Substitutions in a nanobody designed against a Prevotellaceae DUF4248 domain-containing protein

Target, the DUF4248 domain-containing protein: MFKIKSYGKSELALLMFPKMSNPNTAQDKLLRWIKKDPSFHHRLVSLGSTKDANDYNPLQVRLIVERFGAPGEYE

Starting nanobody, numbered sequentially along its chain: EVQLQASGGGLVQPGGSLRLSCAASGISVSTYIVSWYRQAPGKQREVVATIDWDGLTLYQDSVEGRFTISRDMAKNTVYLQMNSLKPEDTAVYFCNAWTVSALKRDYWGQGTQVTVSS

Predicted complex (target, then binder):
Amino acid sequence: MFKIKSYGKSELALLMFPKMSNPNTAQDKLLRWIKKDPSFHHRLVSLGSTKDANDYNPLQVRLIVERFGAPGEYE
Amino acid sequence: EVQLQASGGGLVQPGGSLRLSCAASGISVSTYIVSWYRQAPGKQREVVATIDWDGLTLYQDSVEGRFTISRDMAKNTVYLQMNSLKPEDTAVYFCNAWTVSALKRDYWGQGTQVTVSS
């Protein structure tokens, strides 16, 4: 069950792309999806904390899943 | 037309409290991401607190535990409760709203001055 909380960037990407196994490749794909819309990328960055460069915070996660859909049903 | 009206600023002593209000018209705060920003003299504007459409909150590290963002849906108003105020909180405070369906458009309120000094 997918929950809105903080996730590692590669962790979230692997959840969103479940057929991928390489965390770096998955993270790069998610970043490419984010960057396709520069306005979305700017909003996502504006919500970011300098405290945790490797994670998305809960607001960033919510924005990502609102835009792209939550990771598929896991049950 | 969308309007955001910020109010509630003032002069307080260190350790005091203030509650800022951002009354919205033309949008519903329940479907927007609403943030409080502040700008001190000679500094860049910075985000202080944010509340999203579902009530999830995020705070700048320097204010977490002291400031609380909240909203009143009946009054279409977002609040910033500021406790344990410090001189470094002195700034003009602004409210800002945007939504995921219109990523390029922000709405900004006029600022309200908060001054913390003995």

All structures and binding effects described here were inferred by computation rather than observed.

1. The first trial changed Asp52 to Gln and Leu56 to Trp in the binder's CDR2 loop. Asp52 had formed a salt bridge with target Arg62 and touched Leu59, while Leu56 lay against target Pro58 and Leu59. Here the substitutions sharply lowered predicted binding, and no reliable pose emerged. Gln lacks the charge for a salt bridge and Trp may have been too bulky, so either could have been responsible.

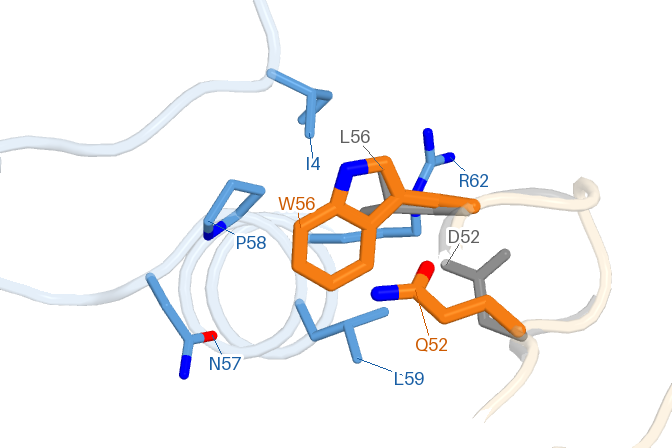
Binder Asp52 to Gln and Leu56 to Trp near target Pro58, Leu59 and Arg62, with old side chains gray, new ones orange and target residues blue. The close-ups each come from a single predicted structure, whose polar contacts are dashed; the text goes by what most predictions agree on, which may be fewer bonds.

2. Leu56 to Ile was paired with Trp98 to Pro in CDR3. Leu56 had touched target Pro58 and Leu59, and Trp98 had rested against target Arg43 and Leu63. The variant was expected to show far weaker binding than the running best, still the starting design. Its placement was uncertain. Pro removes a broad aromatic surface and constrains the backbone, while Ile branches earlier than Leu and may have fitted differently.

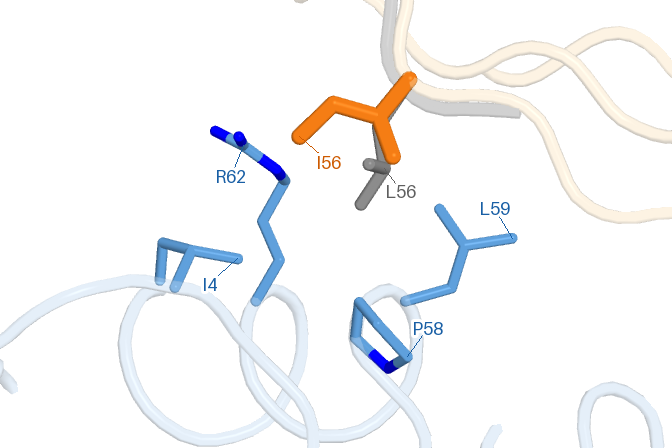
Binder Leu56 to Ile beside target Ile4, Pro58, Leu59 and Arg62.

3. This trial changed Ile33 to Val in CDR1 and Leu58 to Asn in CDR2. Ile33 had no stable target contact, and Leu58 had touched target Asn57 and Leu59. Versus the running best, the variant was predicted to bind better, and both substitutions were carried forward. Val33 grazed target Leu47, and Asn58 stayed against Leu59. Binder Trp98 gained contact with target Leu47 and binder Leu103 with Arg43, while binder Lys104 eased away from Ser39. The smaller side chains may have let the surfaces settle together.

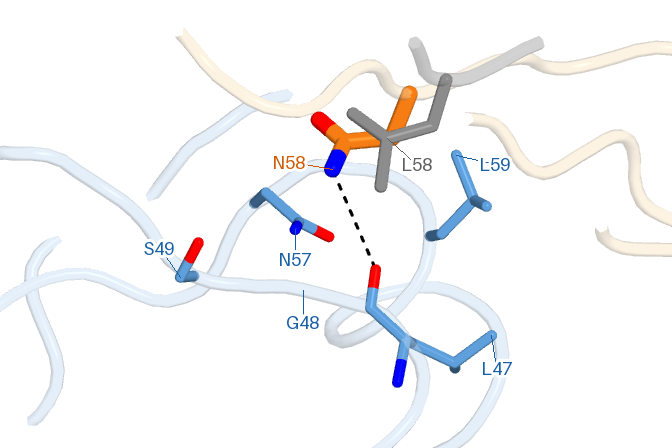
Binder Leu58 to Asn among target Leu47, Ser49, Asn57 and Leu59.

4. Next came Asp54 to Arg in CDR2 and Trp98 to Gln. Asp54 had made a salt bridge with target Arg62, and Trp98 had covered target Arg43, Leu47 and Leu63. The binder bearing these substitutions greatly underperformed the running best in the prediction, with no dependable pose. Gln probably could not replace a large ring against the leucines, although the charge reversal at position 54 was not tested separately.

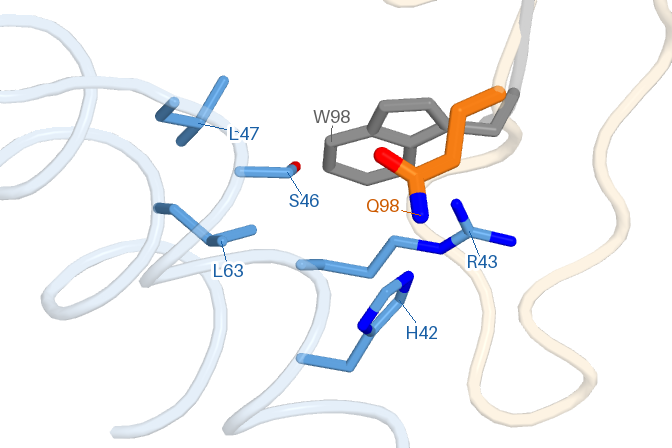
Binder Trp98 to Gln near target Arg43, Leu47 and Leu63.

5. This trial combined Asp52 to Pro with Leu56 to Phe. Asp52 had paired with target Arg62, and Leu56 had nestled against target Pro58, Leu59 and Arg62. Here the substitutions cut predicted binding steeply, leaving the binder's position unresolved. As in trial 1, losing the carboxylate and enlarging its neighbor may both have hurt, and Pro could also have distorted the loop.

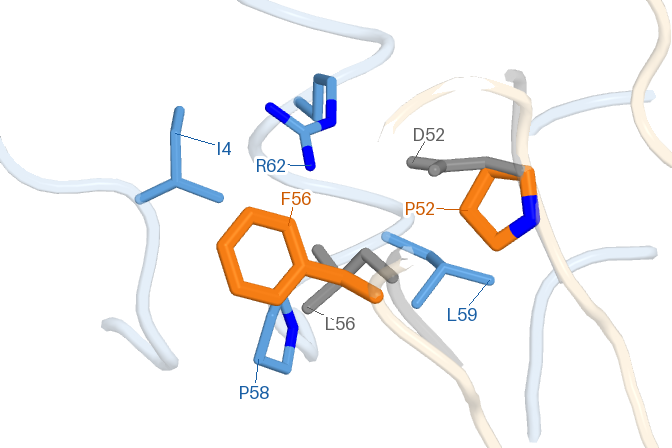
Binder Asp52 to Pro and Leu56 to Phe near target Pro58, Leu59 and Arg62.

6. In CDR3, Leu103 to Asp accompanied Lys104 to Gln. Leu103 had touched target Phe40 and Arg43, with a backbone hydrogen bond to the latter, and Lys104 had only brushed target Ser39 and Arg43. The variant was expected to show binding about on par with the running best and was not kept. Asp103 made no lasting contact, while Gln104 hydrogen-bonded to target Ser39. New contacts elsewhere, including a hydrogen bond from binder Asn58 to target Asn57, may have offset those lost.

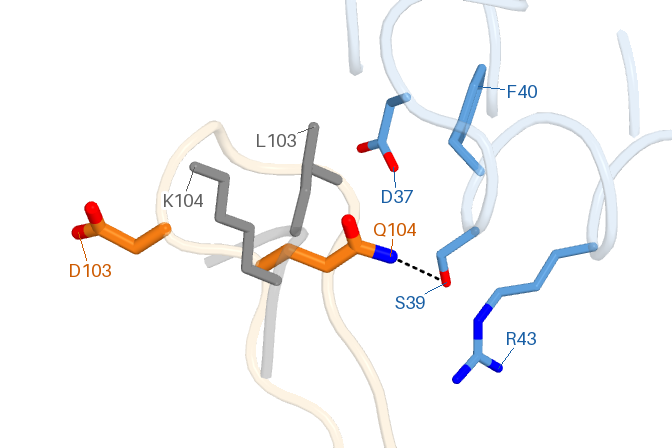
Binder Leu103 to Asp and Lys104 to Gln near target Asp37, Ser39, Phe40 and Arg43.

7. This trial changed Thr50 to Trp and Trp53 to Arg, both in CDR2. Thr50 had sat against target Leu59, and Trp53 against target Arg62. Versus the running best, the variant was predicted to bind far worse, and it could not be placed with confidence. Trp may have overfilled the space at position 50, while Arg53 exchanged an aromatic partner for a like charge beside target Arg62.

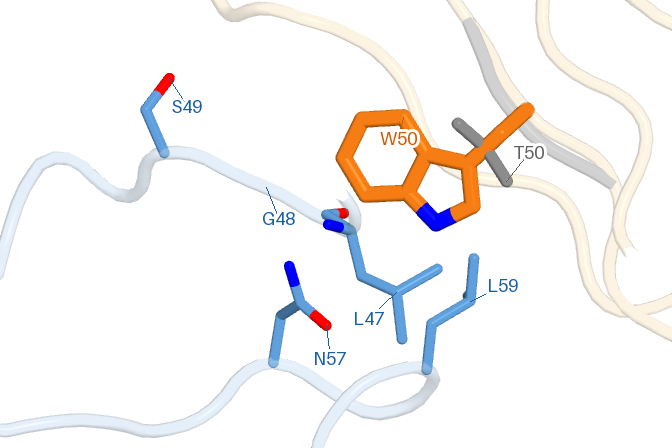
Binder Thr50 to Trp near target Leu47, Asn57 and Leu59.

8. Leu56 to Ile returned, now with Leu103 to Tyr. Leu56 had contacted target Pro58, Leu59 and Arg62, and Leu103 had contacted target Phe40 and Arg43. The binder bearing this pair fell far short of the running best in modelled binding and had no trustworthy pose. Position 103 had tolerated Asp, which cast some suspicion on the shape of Ile56, but the bulk of Tyr remained a possible cause.

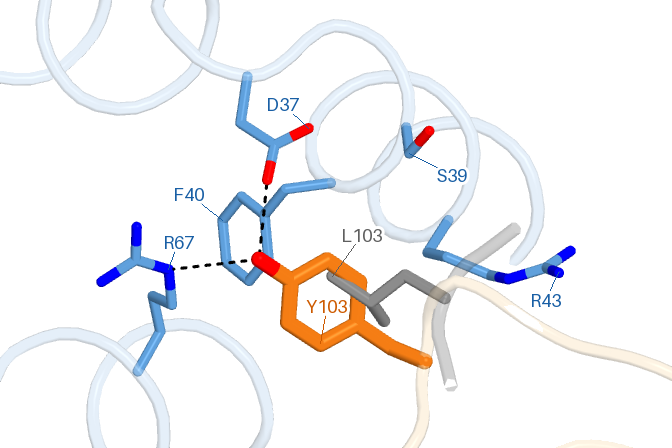
Binder Leu103 to Tyr near target Asp37, Phe40, Arg43 and Arg67.

9. This trial made Asp54 to Lys, plus Ala102 to Arg and Arg105 to Leu in CDR3. Asp54 had its salt bridge to target Arg62, Ala102 had no regular contact, and the Arg105 backbone had hydrogen-bonded to target Arg43. Here the substitutions raised predicted binding, and all three were carried forward. Lys54 lay against Arg62 despite their like charges, and neither Arg102 nor Leu105 engaged the target consistently. Binder Val47, Thr50 and Trp53 gained contacts with target Ser46, Leu47 and Leu63, respectively, while others lapsed. The contacts did not clearly explain the gain, but the Asp54 salt bridge appeared dispensable.

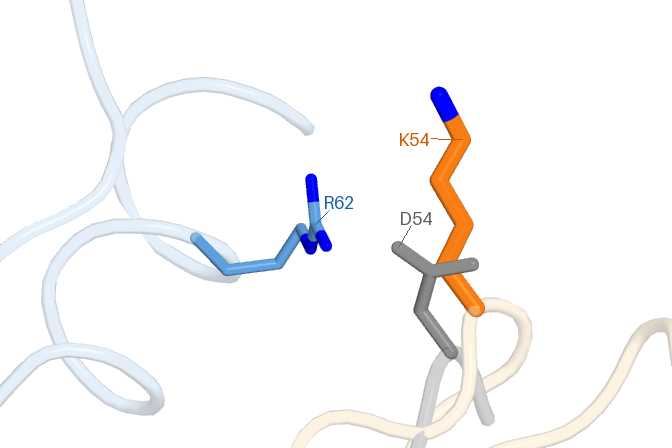
Binder Asp54 to Lys beside target Arg62.

10. Thr50 to Arg was tried with Leu103 to Ala. In the new running best, Thr50 had touched target Leu47 and Leu59, and Leu103 had touched target Asp37, Phe40 and Arg67. The variant was expected to show much weaker binding than the running best, and no settled pose was found. A long, charged Arg probably suited the leucines poorly, though Ala103 may have contributed.

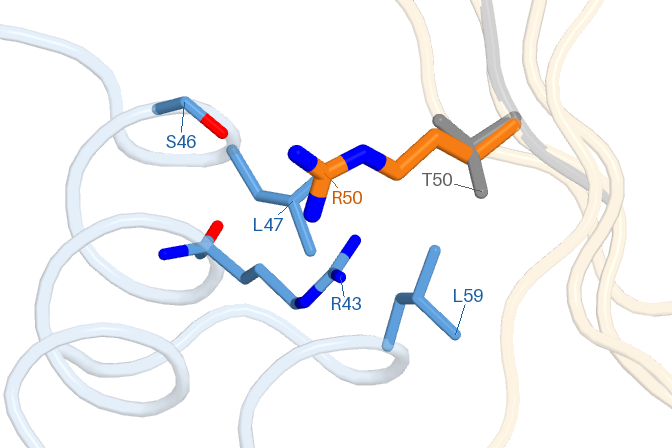
Binder Thr50 to Arg near target Arg43, Leu47 and Leu59.

11. This trial joined Thr50 to Ala with Leu56 to Phe. Thr50 had met target Leu47 and Leu59, and Leu56 had met target Pro58 and Leu59. Versus the running best, the variant was computed to bind far worse, with an uncertain placement. Both new residues were hydrophobic, so the region around target Leu59 seemed to need a particular shape as well as nonpolar character.

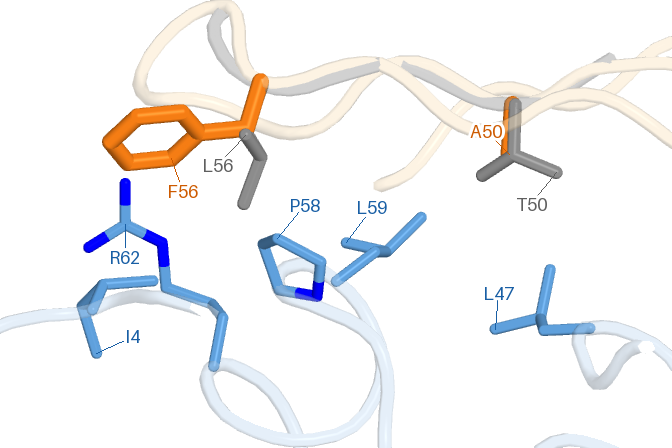
Binder Thr50 to Ala and Leu56 to Phe near target Leu47, Pro58 and Leu59.

12. Asn58 to Glu came with Asp106 to Glu in CDR3. Asn58 had by now hydrogen-bonded to target Asn57 and the backbone of target Leu47 while touching Leu59, and Asp106 had a salt bridge with target Arg43. The binder bearing these substitutions was predicted to underperform the running best by a wide margin. Glu106 kept the salt bridge, but Glu58 touched Asn57 and Leu59 without hydrogen bonding. Binder Leu103 lost its contacts, and binder Lys104 paired with target Asp37. Unlike Asn, a charged Glu cannot donate a hydrogen bond, which may explain part of the drop.

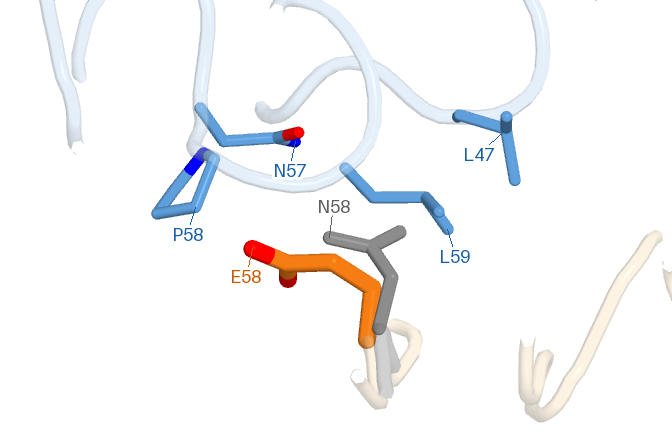
Binder Asn58 to Glu among target Leu47, Asn57, Pro58 and Leu59.

13. This trial changed Asn58 to Pro and Leu103 to Ser. Asn58 had hydrogen-bonded to target Leu47 and Asn57, and Leu103 had leaned on target Asp37, Phe40 and Arg67. Here the substitutions greatly lowered predicted binding and gave no credible pose. Pro offers no side-chain hydrogen bonds and could have disturbed the local backbone, though its effect could not be separated from that of Ser103.

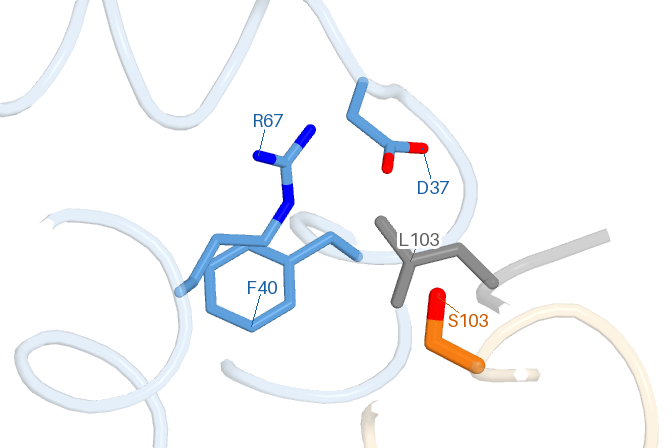
Binder Leu103 to Ser near target Asp37, Phe40 and Arg67.

14. Asn58 to Leu was combined with Asn96 to Asp and Asp106 to Asn in CDR3. Asn58 had bonded to target Leu47 and Asn57, Asn96 had skimmed target Arg43, and Asp106 had formed a salt bridge with that arginine. The variant was expected to show weaker binding than the running best. Asp96 took over the salt bridge as Asn106 disengaged, and Leu58 made only packing contacts with target Leu47, Asn57 and Leu59. The relocated charge and new contacts from binder Val100 apparently did not make up for the lost interactions.

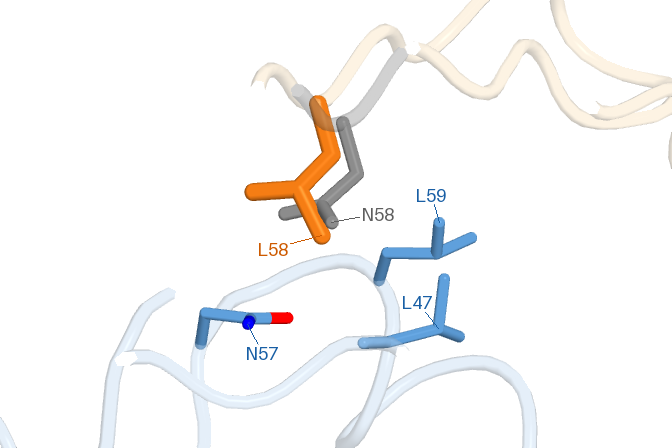
Binder Asn58 to Leu among target Leu47, Asn57 and Leu59.

15. Asn58 to Leu was tried again, with Trp98 to Val. Asn58 had supplied hydrogen bonds to target Leu47 and Asn57, and Trp98 had lain across target Arg43 and Leu63. Versus the running best, the variant was predicted to bind much worse and lacked a reliable pose. Leu58 had been compatible with a defined pose before, so suspicion fell on Val98, which is hydrophobic but covers far less surface than Trp.

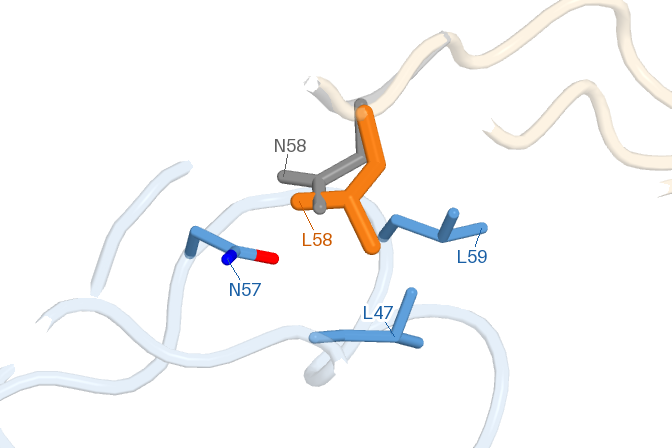
Binder Asn58 to Leu near target Leu47, Asn57 and Leu59.

16. This trial paired Tyr32 to Phe in CDR1 with Leu103 to Asp. Tyr32 had no persistent target contact, while Leu103 had touched target Asp37, Phe40 and Arg67. The binder bearing these substitutions outperformed the running best in the prediction, and both were carried forward. Neither new residue held a target contact. Instead, binder Asn96 hydrogen-bonded to target Arg43, and binder Lys104 formed a salt bridge with target Asp37, although it also approached the like-charged Arg67. Binder Thr50 lost contact with target Leu47. The benefit was probably indirect, perhaps through a rearrangement of CDR3.

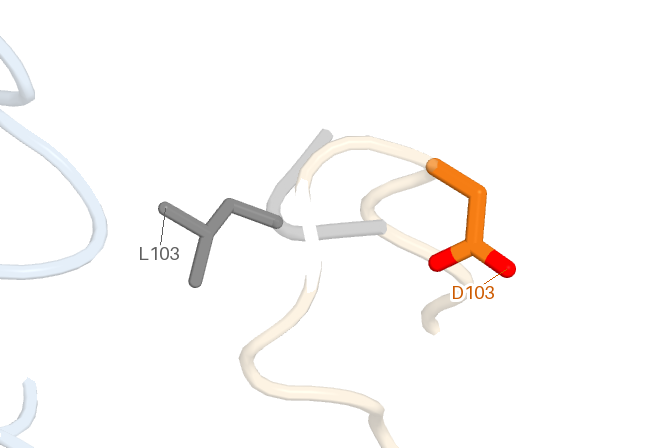
Binder Leu103 to Asp, with no target residue close enough to be drawn.

17. Next, Trp53 to Asn accompanied Lys104 to Glu. Trp53 had rested on target Arg62 and Glu66, and Lys104 had paired with target Asp37 near Arg67. Here the substitutions markedly lowered predicted binding, and the pose became uncertain. Asn probably could not cover the long target side chains as Trp had, while Glu104 may have turned attraction to Asp37 into repulsion.

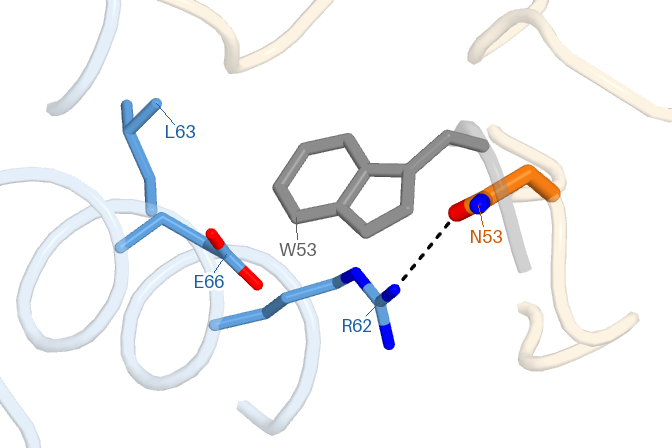
Binder Trp53 to Asn near target Arg62, Leu63 and Glu66.

18. This trial made Thr50 to Gly, Asn58 to Tyr and, in CDR3, Ser101 to Met. Thr50 and Asn58 had both touched target Leu59, Asn58 had hydrogen-bonded to target Leu47 and Asn57, and Ser101 had no stable contact. The variant was expected to show far weaker binding than the running best. The pose shifted: Gly50 scarcely reached Leu59, Tyr58 lay against target Asn57, Pro58 and Leu59 without hydrogen bonds, and Met101 stayed unengaged. Removing one side chain and enlarging another probably upset the fit around Leu59.

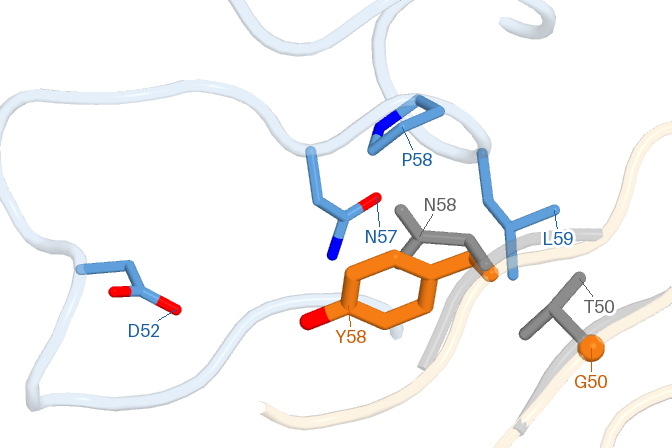
Binder Thr50 to Gly and Asn58 to Tyr near target Asn57, Pro58 and Leu59.

The best design overall came from trial 16 and was predicted to bind far better than the start, with a confidently modelled interface. It carried Tyr32 to Phe, Ile33 to Val, Asp54 to Lys, Leu58 to Asn, Ala102 to Arg, Leu103 to Asp and Arg105 to Leu.

Final sequence: EVQLQASGGGLVQPGGSLRLSCAASGISVSTFVVSWYRQAPGKQREVVATIDWKGLTNYQDSVEGRFTISRDMAKNTVYLQMNSLKPEDTAVYFCNAWTVSRDKLDYWGQGTQVTVSS

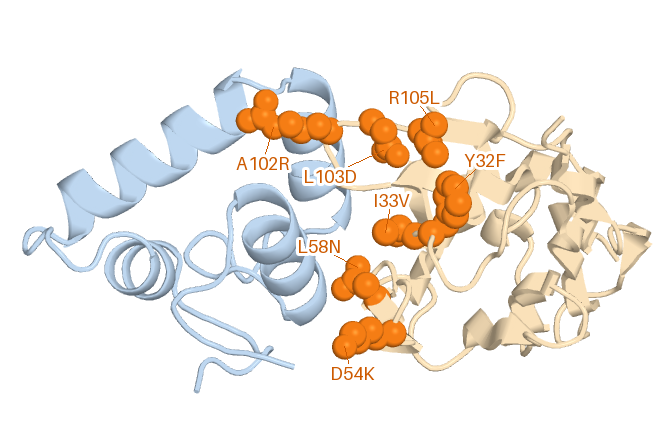
The final complex, with the target pale blue, the binder pale orange and side chains that differ from the start as orange spheres.

For this target, the predictions favored a closely fitted CDR2 around target Leu59 and Arg62: a small Thr at binder position 50, Leu at 56, a hydrogen-bonding Asn at 58, an acidic Asp at 52 and an aromatic Trp at 53. In CDR3 they favored the broad ring of Trp98 over target Arg43 and Leu63. Target Arg43 also took a salt bridge from binder Asp106 and hydrogen bonds from binder Asn96 and framework Tyr37, while binder Lys104 paired with target Asp37.

Binder positions 54 and 103 could give up their original interactions, accepting Lys and Asp, although other replacements there appeared in much poorer variants. Because substitutions always came in groups, each preference remains an inference. The predictions argued against resizing binder Thr50, reshaping Leu56, removing the charge of Asp52, giving up the hydrogen bonds of Asn58 or replacing Trp53 or Trp98.